# Designing an antibody Fv against UPF0235 protein AUK25_12580

Target, the bacterial UPF0235 protein AUK25_12580: MKRLKPSEGTVISVRVVPRSSLEEITRDAEGVWKAKLTAPALEGRANEALISMLSKRLGIRKSAVQIISGEKARLKRVKIAGLDGGRIEELLTSDRQARKKG

Starting Fv (heavy chain H: and light chain L:, each numbered sequentially; residues without a prefix are the target's): VH: EVKLVESGGGLVAPGGSLKLSCAASGFTFKLFSLSWVRQTPEKRLEWVAYISAFGTYKYYPDTVKGRFTISRDNAKNTLYLQMSSLKSEDTAIYYCIRNSVTERYWGQGTTLTVSS VL: DVLMTQTPLSLPVSLGDQASISCRSSQTVYNFGRHTFLEWYLQKPGQSPKLLIYRASDRASGVPDRFSGSGSGTDFTLKISRVEAEDLGVYYCFQRWFGVRTFGGGTKLEIK

All structures and binding outcomes here are computed, not measured.

## 1. H:S100->I

Status of H:S100->I: predicted affinity diminished versus the reference, which is the starting design. The serine, in CDR-H3, only grazes Q97, and the isoleucine finds no lasting partner. Nearby, H:L31 loses its packing against R96 and H:F54 loses T93. The branched side chain may disturb the fit along the target helix while adding nothing of its own. Serine stays.

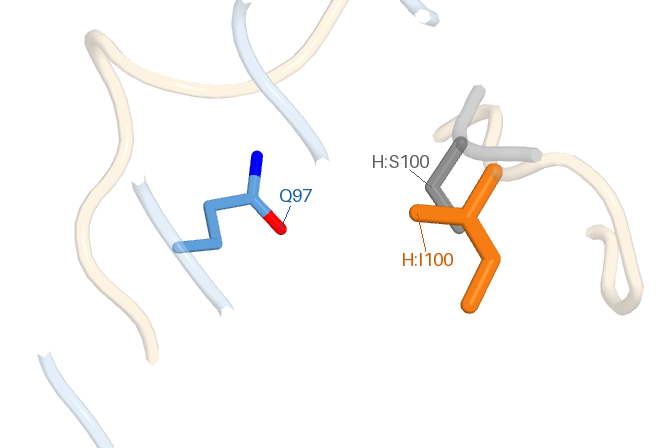
H:S100->I near Q97, with the old side chain in gray, the new one in orange and target residues in blue. Each close-up shows one of several predicted models, with close polar atoms joined by dashes; only those that persist from model to model count as bonds in the text.

## 2. H:F32->Y

Against the target, the H:F32->Y variant is predicted to perform on par with the reference. Either ring at this CDR-H1 position lies against Q97, and the added hydroxyl makes no hydrogen bond to the target. H:V101 picks up a contact with L91, without evident benefit. Phenylalanine is kept.

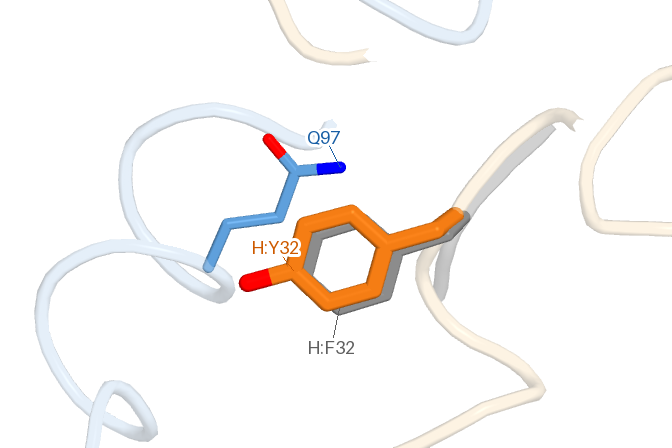
H:F32->Y shown with Q97.

## 3. H:Y50->L and L:Y30->F

The variant combining H:Y50->L and L:Y30->F is a weaker predicted binder than the reference. H:Y50, in CDR-H2, rests on G86 and hydrogen-bonds to both the G86 backbone and E90, whereas leucine merely brushes G86. L:Y30, in CDR-L1, packs against P6 and G82 and bonds to the G82 backbone; phenylalanine contacts L4 instead.

H:Y57 and H:Y59 also lose their hold on G86. Each replacement removes a hydroxyl, a plausible cost, but this variant cannot apportion the loss between them. Neither is kept.

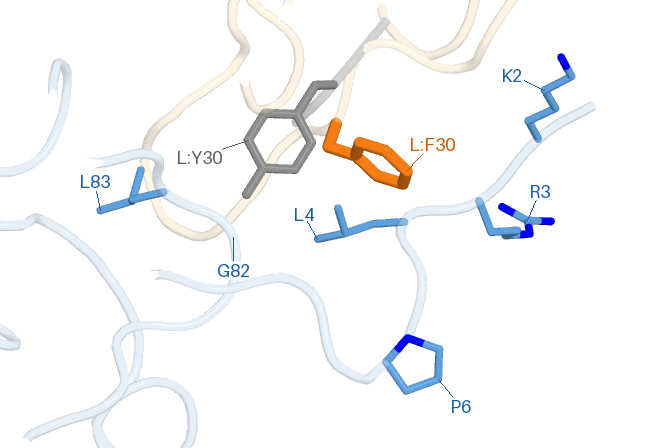
L:Y30->F shown with L4, P6, G82 and neighboring target residues.

## 4. H:N99->I

The H:N99->I replacement enhances predicted affinity for the target. Asparagine and isoleucine at this CDR-H3 position both make only glancing contact with E90 and Q97, so the contacts do not explain the gain. Isoleucine might support the loop's shape better, but that is conjecture. This variant becomes the reference.

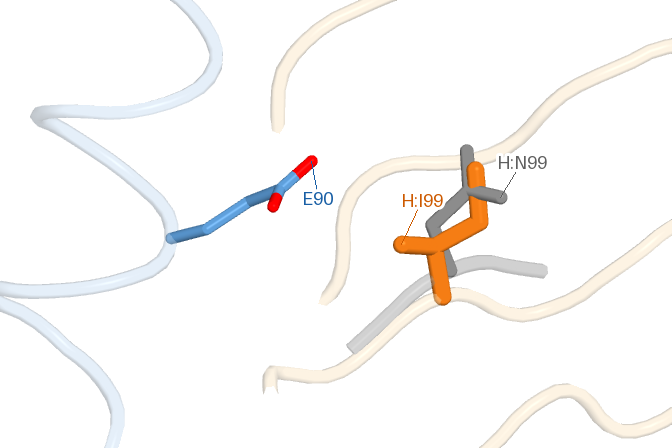
H:N99->I shown with E90.

## 5. L:F32->L

Status of L:F32->L: predicted affinity retained from the reference. The phenylalanine, in CDR-L1, covers a nonpolar patch formed by P6, I60, A64, A81 and G82. Leucine keeps I60 and G82, gives up the others and reaches L83. An aromatic ring appears unnecessary here, but with no gain the replacement is not adopted.

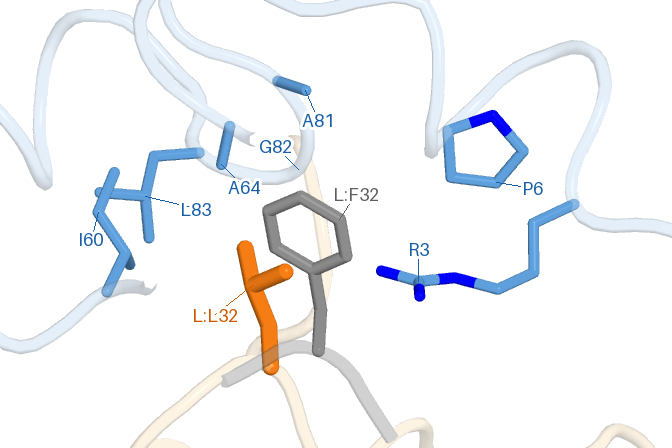
L:F32->L shown with P6, I60, A64, A81, G82 and L83.

## 6. L:F32->S

Against the target, the L:F32->S variant is expected to perform as well as the reference. The small, polar serine gives up the ring's packing and only skims G59, I60 and A81, while H:L31 loses its packing against Q97. Since so much contact can go without a clear penalty, the patch under L:F32 probably contributes little. The reference is unchanged.

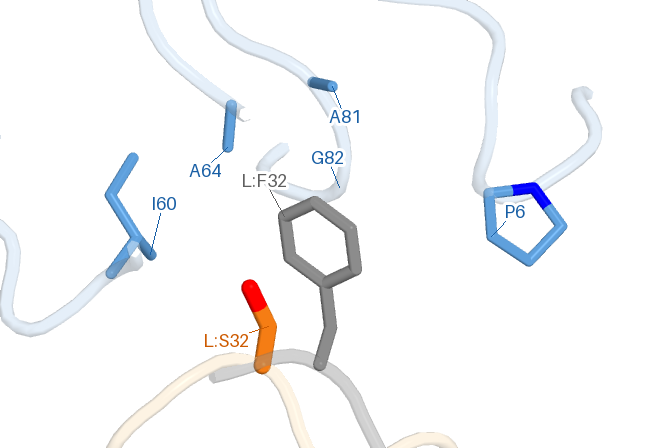
L:F32->S shown with P6, I60, A64, A81 and G82.

## 7. H:Y50->H and L:F98->I

With H:Y50->H and L:F98->I together, the Fv is a far weaker predicted binder than the reference. Histidine is shorter than tyrosine and holds neither G86 nor E90. In CDR-L3, L:F98 lies across L4, G9 and the G82–D84 loop, while isoleucine reaches only D84.

The Fv shifts on the target. H:Y59 gains a hydrogen bond to D84, but H:S33 loses its bond to E90 and H:Y57 parts from E89. Either replacement could be responsible, and both are discarded.

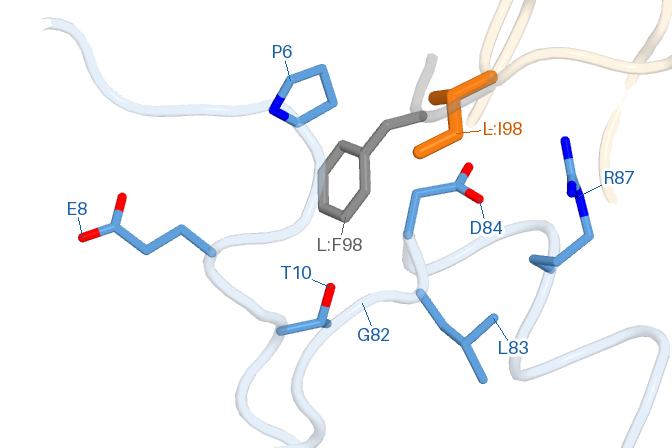
L:F98->I shown with P6, G82, L83, D84 and neighboring target residues.

## 8. H:Y50->F

The H:Y50->F replacement sharply reduces predicted affinity for the target. Phenylalanine still rests on G86, but without a hydroxyl it cannot bond to the G86 backbone or to E90. The Fv again shifts: H:S33 loses its bond to E90, H:L31 and H:F32 lose contacts with Q97, and H:E103 comes near the like-charged D95.

This variant isolates the hydroxyl, which appears to fix the heavy chain against the start of the helix. That reading also fits the leucine and histidine variants, neither of which preserves those bonds. Tyrosine stays.

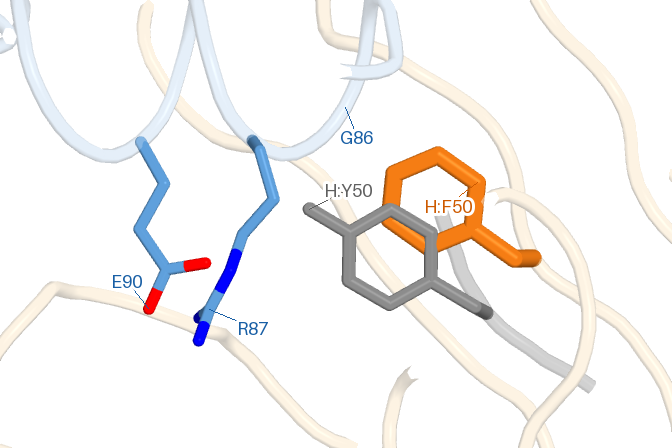
H:Y50->F shown with G86, R87 and E90.

## 9. H:T56->S and L:R96->S

Status of H:T56->S with L:R96->S: predicted affinity improved over the reference. In CDR-H2, H:T56 hydrogen-bonds to R27 and E89, and serine keeps only the bond to R27. In CDR-L3, L:R96 forms a salt bridge with E90 but also sits close to the positive R87. Serine gives up the salt bridge and hydrogen-bonds to R87 through both side chain and backbone.

Exchanging repulsion for hydrogen bonding is a plausible source of the gain, although neither replacement is tested alone. Both enter the new reference.

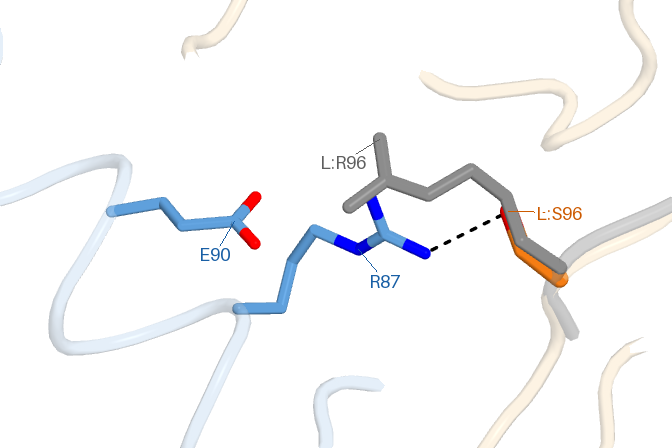
L:R96->S shown with R87 and E90.

## 10. L:N31->V

Against the target, the L:N31->V variant is predicted to match the reference. Neither asparagine nor valine at this CDR-L1 position makes a persistent contact, so the change in polarity probably has little to act on. The backbone bond from L:S96 to R87 disappears without evident cost. Asparagine is retained.

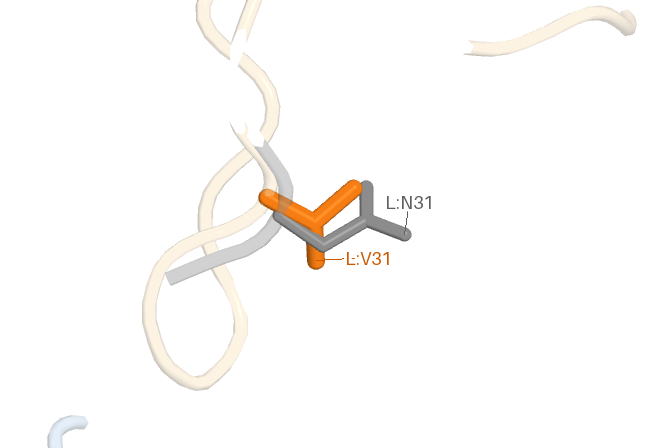
L:N31->V, with no target residue close enough to be drawn.

## 11. L:G99->E

The L:G99->E variant is a weaker binder than the reference in the prediction. The glycine, in CDR-L3, makes a backbone hydrogen bond to D84, while glutamate has no stable contact. The adjacent L:F98 loses E8 and G9, and H:V101 loses L91. Glycine may permit a backbone shape that glutamate disfavors, and a carboxylate is a poor neighbor for the acidic D84. Glycine stays.

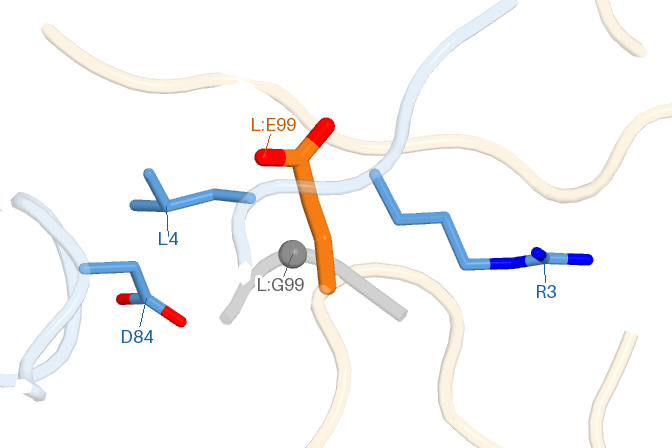
L:G99->E shown with R3, L4 and D84.

## 12. L:Y30->N

The L:Y30->N replacement is neutral with respect to predicted affinity. In the current reference the tyrosine packs only against P6, and asparagine lets go of the target. L:F98 gains K5 and P6 while losing E8, and L:V100 reaches R3. The tyrosine's contact thus seems dispensable, or readily made up by CDR-L3. The replacement is not carried forward.

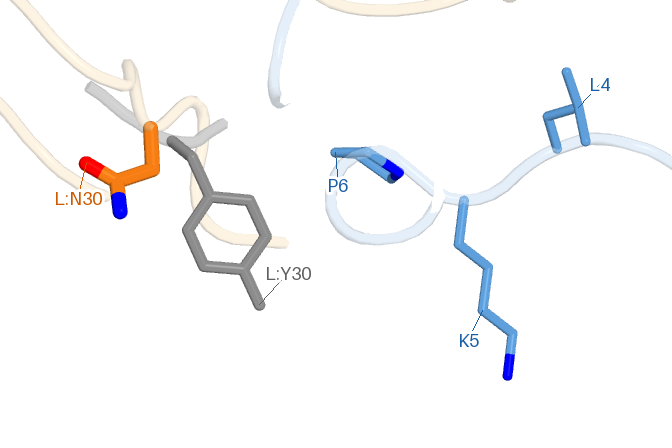
L:Y30->N shown with L4, K5 and P6.

## 13. H:A53->I

Status of H:A53->I: predicted affinity improved over the reference. The alanine, in CDR-H2, engages E89 only through a backbone hydrogen bond. Isoleucine preserves that bond and adds packing against E89, E90 and T93, all on one face of the helix.

Glutamate and threonine carry nonpolar carbons as well as polar groups, and covering them likely outweighs the contacts that H:L31 and H:F54 lose with T93. This variant becomes the reference.

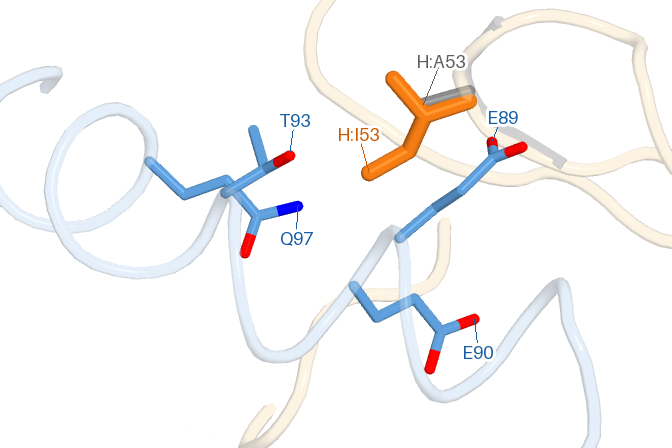
H:A53->I shown with E89, E90, T93 and Q97.

## 14. H:L31->N and H:S33->V

Against the target, the variant with H:L31->N and H:S33->V, both in CDR-H1, is predicted to perform worse than the reference. H:L31 packs against R96 and makes a backbone bond to Q97; asparagine keeps only a faint contact with R96. Valine still touches E90 but cannot supply the serine's hydrogen bond.

H:Y50 also loses its bond to E90, and H:I53 parts from T93. New bonds from H:V101 to E90 and H:S56 to E89 evidently do not compensate. Depriving E90 of its hydroxyl partners may explain the decline, but the loss of the leucine could matter too. Both replacements are dropped.

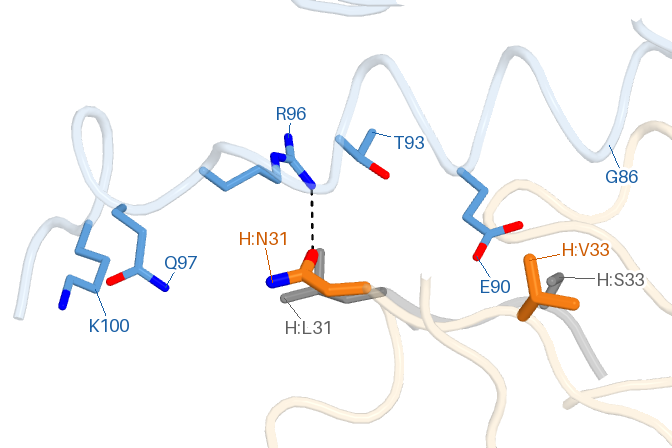
H:L31->N and H:S33->V shown with E90, T93, R96 and Q97.

## 15. L:F32->A

The L:F32->A variant is no different from the reference in predicted binding. The ring now packs against A81 and G82, and alanine touches G82 and L83. Together with the leucine and serine variants, this suggests that side-chain size matters little at this position. Phenylalanine remains.

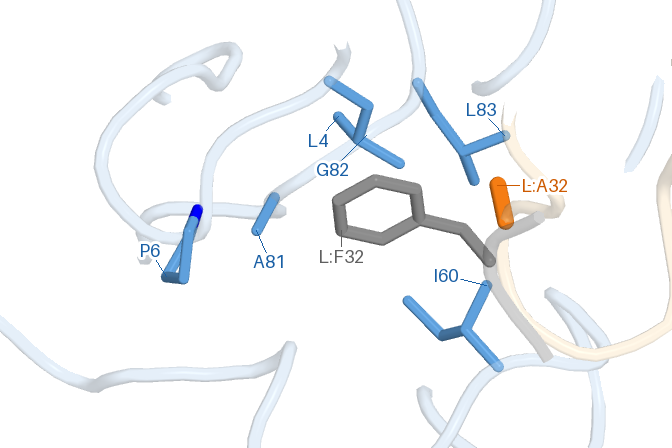
L:F32->A shown with A81, G82, L83 and neighboring target residues.

## 16. H:F32->Y

The H:F32->Y replacement, now made in the current reference, leaves predicted affinity essentially unchanged. Tyrosine lies against Q97 as phenylalanine does, and H:L31 regains packing against the same residue. As in variant 2, the hydroxyl finds no partner on the target, and the replacement is not adopted.

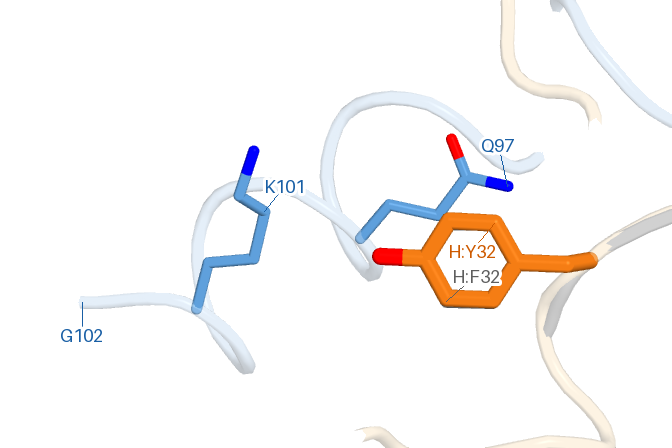
H:F32->Y shown with Q97, K101 and G102.

## The final design

The best design is variant 13, which carries H:A53->I, H:T56->S, H:N99->I and L:R96->S. It is predicted to bind far better than the starting Fv, and its interface is modelled with confidence.

Final sequence: VH: EVKLVESGGGLVAPGGSLKLSCAASGFTFKLFSLSWVRQTPEKRLEWVAYISIFGSYKYYPDTVKGRFTISRDNAKNTLYLQMSSLKSEDTAIYYCIRISVTERYWGQGTTLTVSS VL: DVLMTQTPLSLPVSLGDQASISCRSSQTVYNFGRHTFLEWYLQKPGQSPKLLIYRASDRASGVPDRFSGSGSGTDFTLKISRVEAEDLGVYYCFQSWFGVRTFGGGTKLEIK

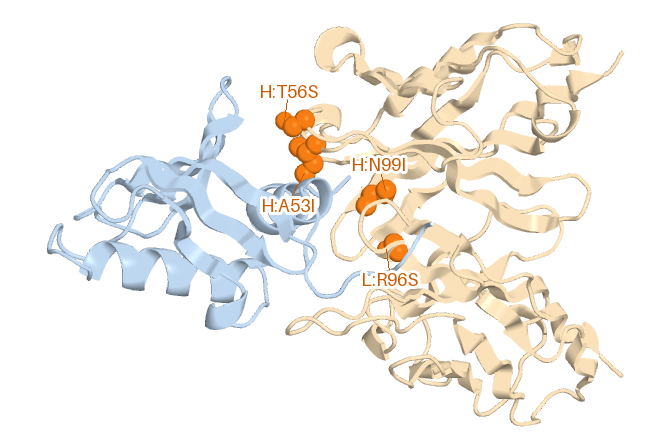
The final complex, with the target in pale blue, the binder in pale orange and side chains that differ from the start as orange spheres.

## What the target wants from a binder

The predictions favor a binder anchored on the helix running from G85 to Q97. The clearest requirement is tyrosine at H:50, whose hydroxyl reaches the G86 backbone and E90. H:S33 gives E90 another hydroxyl partner and H:L31 covers R96, although these are tested only together. Isoleucine at H:53 adds nonpolar packing over E89, E90 and T93. Isoleucine is also favored at H:99, for reasons the contacts leave open.

Near R87, the predictions favor a small, neutral hydrogen-bonding residue at L:96, with the caveat that this serine arrives together with H:S56. Over the G82–D84 loop, they favor glycine at L:99, although its bond to D84 is absent from the final model. The broad ring of L:F98 is also worth keeping, though its contribution is not isolated.

The changes to avoid are removing the hydroxyls around E90, putting glutamate at L:99 near D84, and adding branched bulk at H:100. A positive charge beside R87 is probably unhelpful too. L:30, L:31 and L:32 tolerate quite different side chains, and H:32 accepts either phenylalanine or tyrosine, but none of the single replacements at these positions offers a predicted gain.